Designing a minibinder against ribosomal RNA large subunit methyltransferase H

The target, ribosomal RNA large subunit methyltransferase H from a Clostridiaceae bacterium: MQVKLIVAGKVKEAWLRAGIAEYSKRVQPYVRLEIIEVKDAPDELPEERAKAEEGARLLAQVKPGSLTVALDLAGEEMDSPTFAGRFAKWMEEGGAQVNFLIAGSRGFSEDVLKQCQARLCMGRMTYPHQLARLIFLEQLYRACKILRNEKYHK

The starting binder, 87 residues long: GDEDKVIRYTVRQYDKNGKLVKERPFYIFKKDLKLVDGFIKELRKIFKKRNIEMEPEEAPAEAAEEADDNPFAQALDTLTYFLLGKQ

Structure prediction before any mutation:
């Protein structure tokens, strides 16, 4: 089973890189994880151009026809057991490969959203954009534990 | 030794009338603080905006049993508990 996490923008903080590395290691027994960072657009670009440039870079990392999920606040919110079941179903439908996209701070272009088979909300409450990678990886690890009937919760 | 010393953070959520709604402790080994210090600062900013307080205190040596070898685990679990409604 393969997961591609495709993200616009670079991780700037050392602690965030360390947290991402720790959870990447923790998911390793369950899935083959690849994290692909694409360049975000310059801050001075108009929003719609920035979204379009970042979107094109995100889609360049997506194999045509592969199952792709956007991490998006307007998407479907799920509890952890529901996400685990949905992830298993996506793996089945995607031929054991699922892509997850995280936009840059300005959001997804419409072209990107049109190419996605689903939109996932990890929670309606806003959190700093840079935490999305870490939150996703923790939720992925939790889903893997649930699917194997292994304890994770405290 | 000193490597087994921990810090406890008690996180408390209040409603708009100032009444306590939720609280949860989490524990971090002092030896790991440099690795997670930025995350702790970020958590404090996030929580402050939402009337969620995060108070540090030294914990007794026995509290080392409460801490996780992954220094991000309890803090991240606490974040998801308060902000995303995860258990």
């Amino acid at each position: 089973m393969q997961v591609k996490l495709i993200v616009a923008g670079k991780v700037k903080e050392a602690w965030l890189r360390a947290g991402i590395a720790e959870y990447s290691k923790r998911v390793q027994p369950y899935v083959r994880l690849e994290i692909i960072e694409v360049k975000d657009a310059p801050d001075e670009l108009p929003e719609e151009r920035a979204k379009a440039e970042e979107g094109a870079r995100l889609l360049a990392q997506v194999k045509p026809g592969s199952l792709t999920v956007a991490l998006d606040l307007a998407g479907e919110e799920m509890d952890s057991p529901t996400f685990a079941g949905r992830f298993a179903k996506w793996m089945e439908e995607g031929g054991a490969q699922v892509n997850f996209l995280i936009a840059g701070s300005r959001g997804f272009s419409e072209d990107v959203l049109k190419q996605c088979q689903a939109r996932l909300c990890m929670g309606r409450m806003t959190y700093p954009h840079q935490l999305a990678r870490l939150i996703f990886l923790e939720q992925l690890y939790r889903a893997c534990k649930i699917l194997r009937n292994e304890k994770y919760h405290k | 030794g000193d490597e087994d010393k921990v810090i406890r953070y008690t996180v408390r959520q209040y409603d708009k009338n100032g009444k306590l709604v939720k609280e949860r402790p989490f524990y971090i080994f002092k030896k790991d603080l440099k690795l997670v210090d930025g995350f702790i600062k970020e958590l404090r900013k996030i929580f402050k905006k939402r009337n969620i307080e995060m108070e540090p205190e030294e914990a007794p040596a026995e509290a080392a049993e409460e801490a996780d070898d992954n220094p991000f685990a309890q803090a991240l679990d606490t974040l998801t508990y308060f902000l995303l409604g995860k258990q």

The site combines a target helix carrying W15, A18, G19, E22, Y23 and R26, another carrying L131, L134, I135, E138 and R142, and the loop from M122 to P128. The binder meets it mainly through helices 1 and 3. All structures and binding outcomes here are predictions, with no experimental measurements behind them.

Each trial mutates the baseline, meaning the best design so far. Residues belong to the binder unless marked as the target's.

Trial 1 makes L84F and K86N, and is predicted to bind worse. Loop residue 84 extends its reach from target M122 to target G123, I135 and Q139, and N86 gains a hydrogen bond to target S80. However, L35 leaves target A18 and N70 leaves target R26, so distant losses may outweigh local gains.

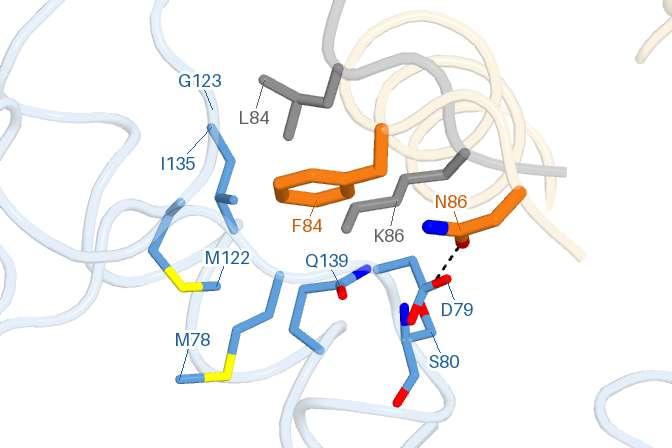
L84F and K86N near target S80, M122 and Q139, with old side chains gray, new ones orange and target residues blue. Only one of the repeated predictions is pictured each time, with dashes for its possible hydrogen bonds; the text counts only contacts that most of the models share.

Trial 2, F72M with D77S in helix 3, is predicted to bind far worse. In the baseline, F72 lies against target W15, A18 and G19, and D77 forms a salt bridge with target R142. The variant cannot be placed reliably, leaving the cause open.

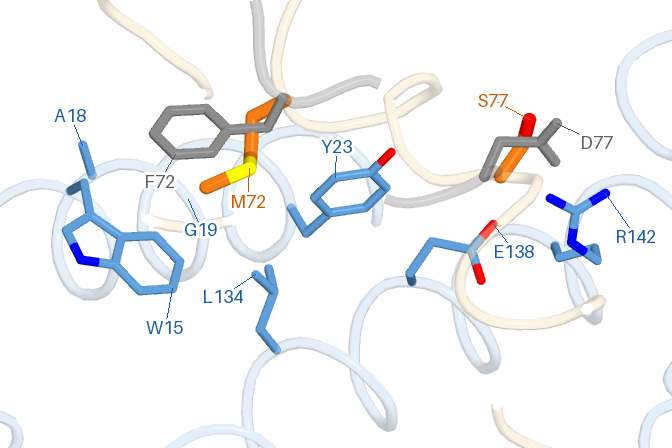
F72M and D77S with target W15, A18, G19 and R142.

Trial 3 combines G38S, F39L and K86L, and predicted binding is much worse. In helix 1, S38 settles against target W15, but residue 39 loses target L131 and L134, keeping only the tryptophan. Leucine may be too small to span this hydrophobic patch. Residue 86 remains peripheral.

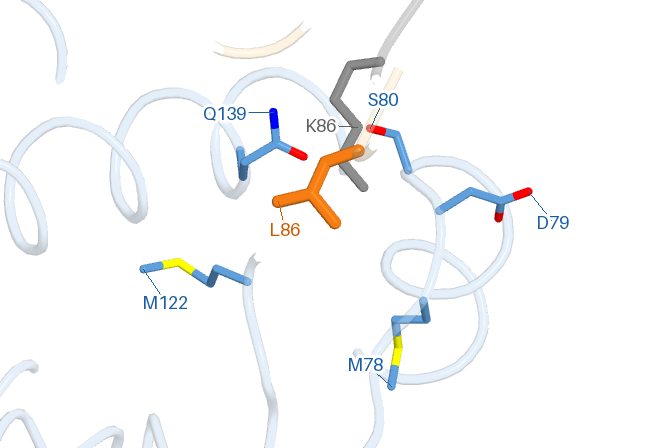
K86L beside target D79, S80 and Q139.

Trial 4 pairs R50N with T80R and is predicted to bind better. Residue 50 gives up a hydrogen bond to the backbone of target T126. R80, in helix 3, rests against target R142 despite their like charges, where threonine made little contact. Elsewhere, N70 gains a hydrogen bond to target Y23 and L83 meets target M125, suggesting that the binder seats differently. Both mutations enter the baseline.

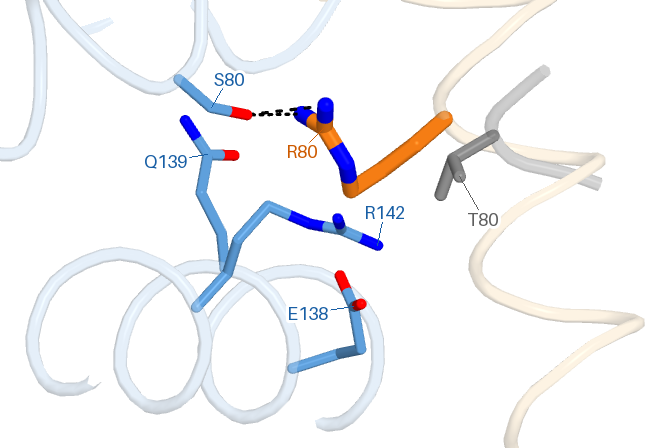
T80R among target E138, Q139 and R142.

With N70W and L84F, trial 5 is predicted to bind far worse. Tryptophan in the loop reaches target G19 but forfeits the hydrogen bond to target Y23, while F72 loses target A18 and G19. The bulky ring may displace its neighbor, though L84F could also contribute.

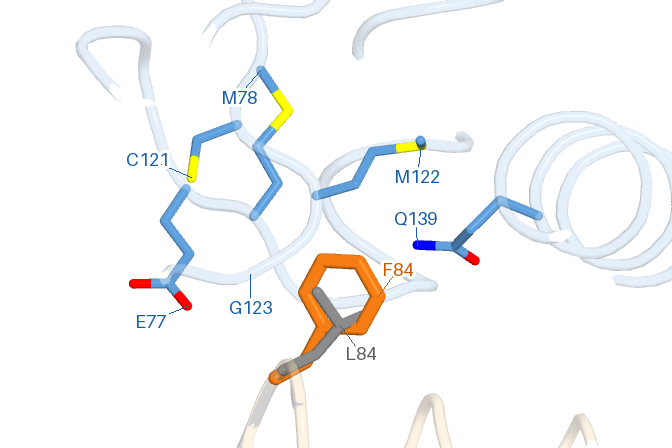
L84F near target M122, G123 and Q139.

Trial 6 introduces I46E, D68E and L84V, and predicted binding worsens. Residue 46 keeps target P128 but loses target Y127, plausibly because a carboxylate suits these rings poorly. Residue 68 loses its hydrogen bond to target H153, and residue 84 shifts from target M122 to target G123.

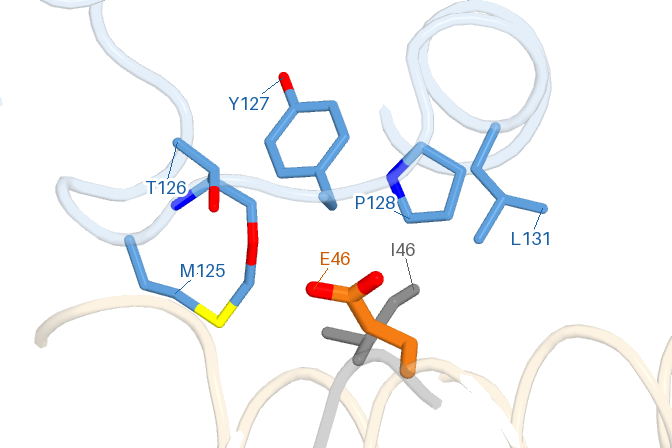
I46E beside target Y127, P128 and L131.

F39R and R80H, in trial 7, give far worse predicted binding. No dependable complex emerges. Arginine would put charge where F39 meets target W15 and L131, a likely penalty, although its effect cannot be separated from that of replacing R80.

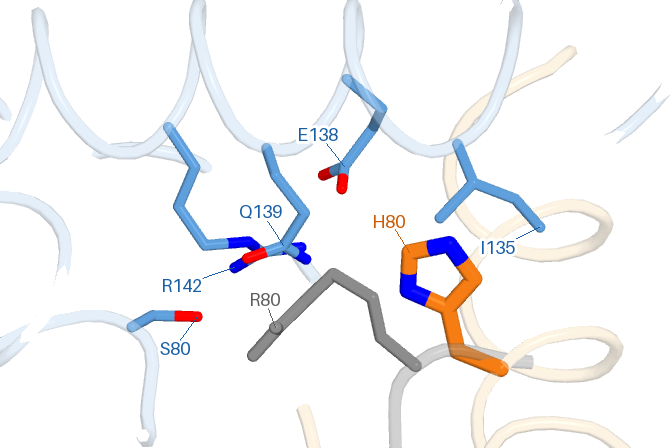
R80H with target E138, Q139 and R142.

Trial 8 makes N70K, F72W and Q74D, and is predicted to bind worse. W72 keeps the old ring's partners and adds target E22. Yet K70 retains only target R26, dropping the hydrogen bond to target Y23, and residue 74 loosens from target K154. The larger ring apparently cannot compensate.

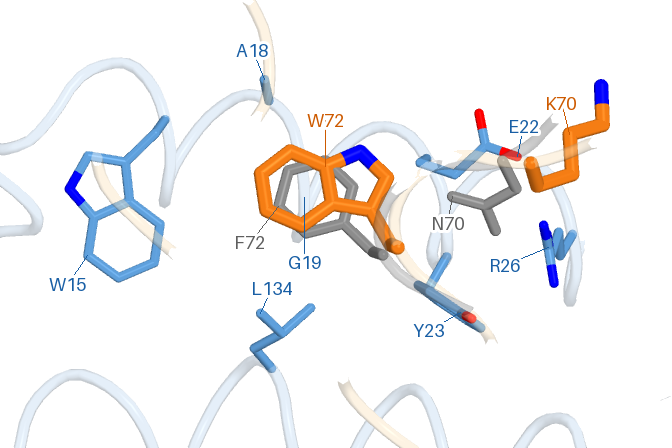
F72W and N70K along target W15, G19, E22, Y23 and R26.

For trial 9, N50H, D68M and D77E leave predicted binding about the same. H50 gains packing against target M125, while residue 68's hydrogen bond to target H153 and residue 77's salt bridge to target R142 disappear. Those links may be dispensable, or their loss offset. The baseline stays.

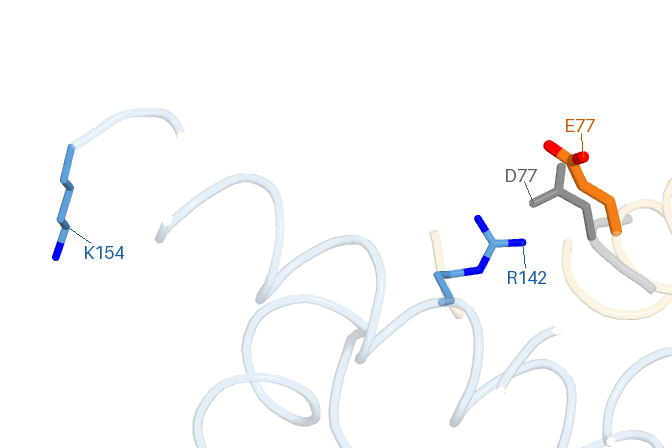
D77E near target R142 and K154.

Trial 10, carrying I52R, L76F and L83K, is predicted to bind much worse. F76 adds target I135 to leucine's partners, but L79 loses that same residue and F72 loses target W15, which suggests crowding along helix 3. K83 gives up the hydrophobic contact with target M125. Residue 52 stays off the interface.

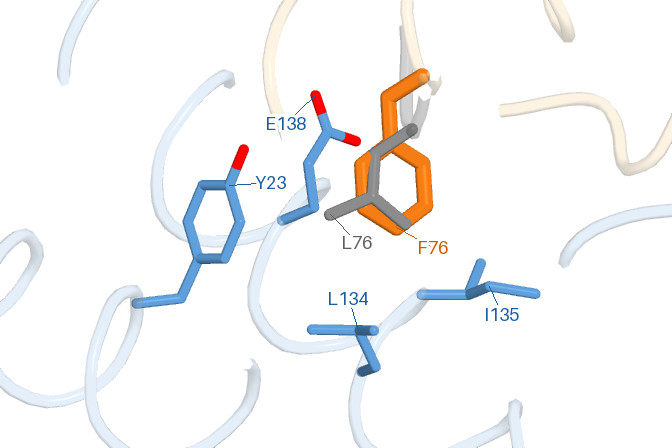
L76F among target Y23, L134, I135 and E138.

Trial 11 tests D68G and K86N, and the variant is predicted to bind worse. Glycine removes the hydrogen bond to target H153, while residue 86 still only grazes target D79 and S80. Since trial 9 tolerates losing that bond, added loop flexibility is a possible cause, but the contacts do not settle it.

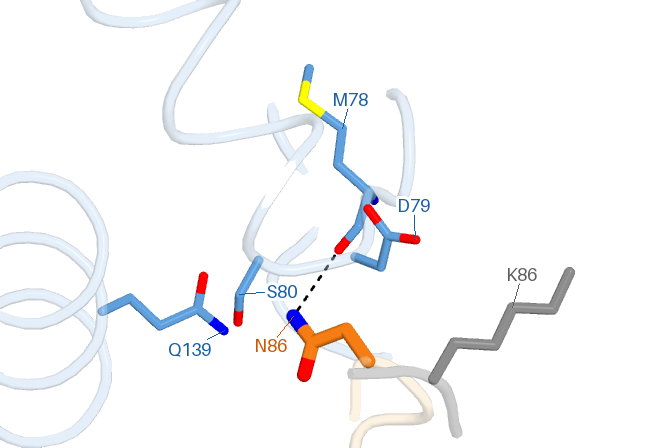
K86N beside target D79 and S80.

In trial 12, F39Q, D68T and D77Q make predicted binding far worse. The variant has no trustworthy placement. Having a polar side chain at 39, facing hydrophobic target W15 and L131, is a plausible cause, as in trial 7.

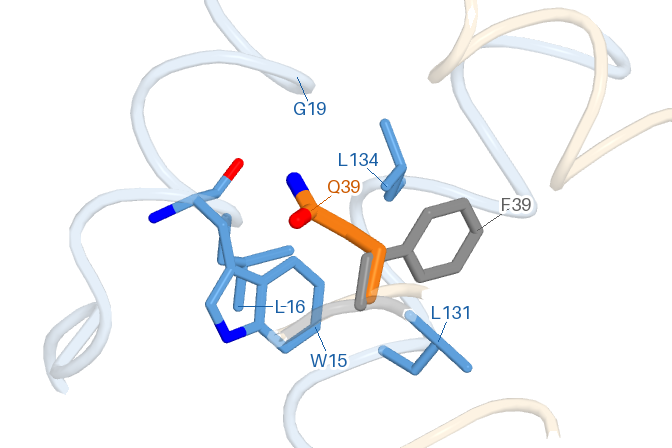
F39Q near target W15, L131 and L134, with the variant laid onto the baseline's pose.

Trial 13 combines E42L, E66K and T78V, and is predicted to bind better. In helix 1, E42 contacts target W15, whereas L42 also reaches target Q130 and L131. Replacing charge with hydrocarbon probably extends the nonpolar patch beside F39. Residues 66 and 78 make no lasting target contact, though indirect effects remain possible. All three mutations join the baseline.

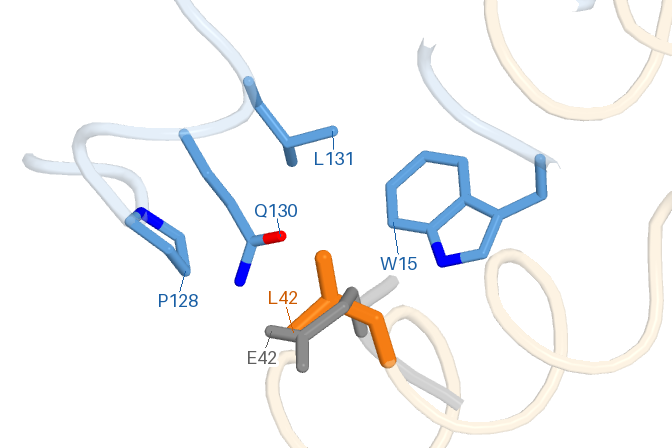
E42L with target W15, Q130 and L131.

N50R, D68S and Q74S make up trial 14, with predicted binding essentially unchanged. R50 recovers its hydrogen bond to the backbone of target T126, but residue 68 leaves target K154 and D77 loses its salt bridge. Gains and losses may cancel, and the baseline is kept.

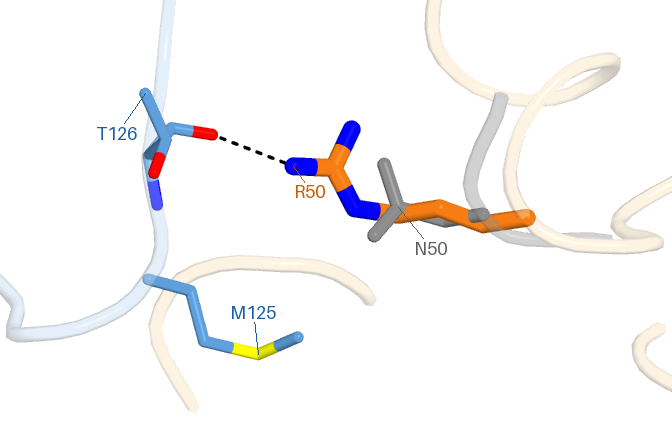
N50R beside target M125 and T126.

Trial 15 introduces F39H, I46M and Q87K, and is predicted to bind far worse. The complex is too uncertain to read contacts from. Histidine keeps a ring at 39 but may be too polar for target W15 and L131. Replacing I46, which lies on target P128, could also matter.

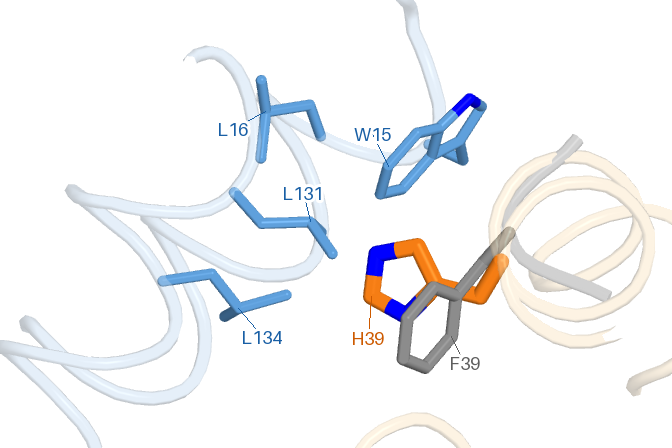
F39H near target W15, L131 and L134, with the variant superimposed on the baseline's pose.

With D68E and N70E in trial 16, predicted binding is much worse. E70 forms a salt bridge with target R26, but sits near the negative target E22 and loses the hydrogen bond to target Y23. E68 leaves target K154. A new charge pair may not repay repulsion and lost contacts around it.

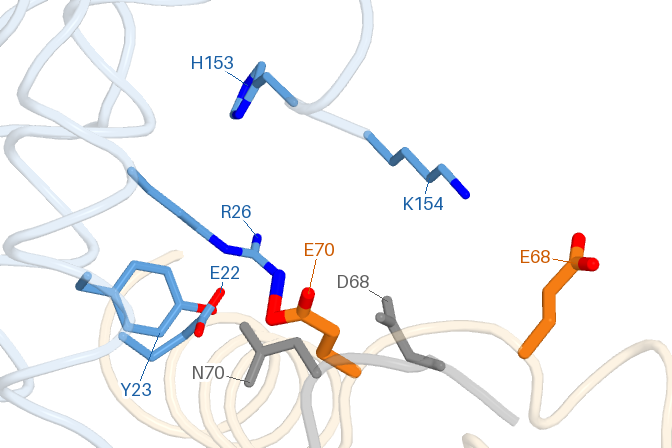
N70E and D68E with target E22, Y23, R26 and K154.

Trial 17 makes F72Y and L76I, and is predicted to bind about equally well. Y72 hydrogen-bonds to the backbone of target W15 and G19, and I76 preserves packing against target Y23, L134 and E138, although D77's salt bridge is lost. These conservative mutations seem tolerated together, but are not carried forward.

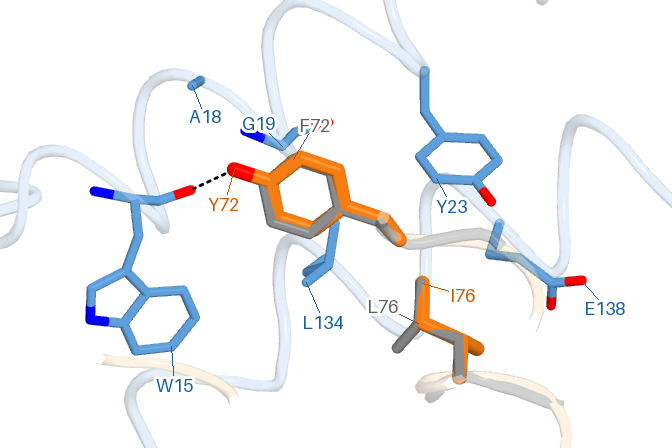
F72Y and L76I among target W15, G19, Y23 and L134.

The best design carries E42L, R50N, E66K, T78V and T80R, and is predicted to bind far better than the start: GDEDKVIRYTVRQYDKNGKLVKERPFYIFKKDLKLVDGFIKLLRKIFKKNNIEMEPEEAPAEAAEKADDNPFAQALDVLRYFLLGKQ

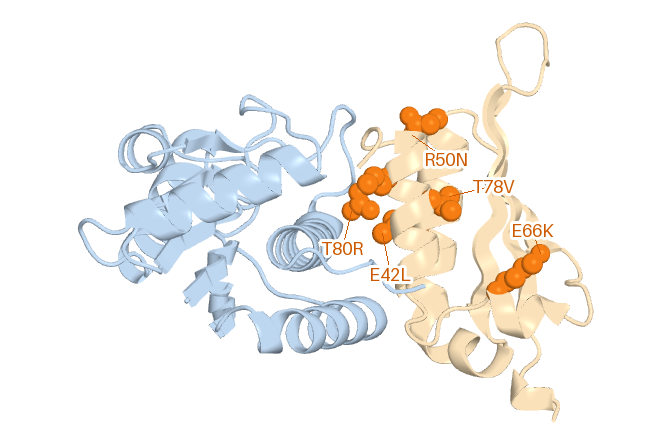
The final complex, with the target pale blue, the binder pale orange and side chains that differ from the start as orange spheres.

Because mutations always come in groups here, preferences at single positions are inferences. The predictions favor a hydrophobic face on helix 1, with F39 and L42 against target W15 and L131, and I46 on target P128. On helix 3 they favor phenylalanine or tyrosine at 72 over target A18 and G19, leucine or isoleucine at 76, and L83 against target M125, followed by leucine at 84. Among polar residues, they favor small, neutral N70 bonding to target Y23, and R80, which forms a salt bridge with target E138 in the final model.

Positions 50 and 68 and the D77 salt bridge appear more negotiable. The predictions argue against smaller or polar side chains at 39, bulk or charge at 70, aromatic rings at 76 or 84, and charge at 46 or 83.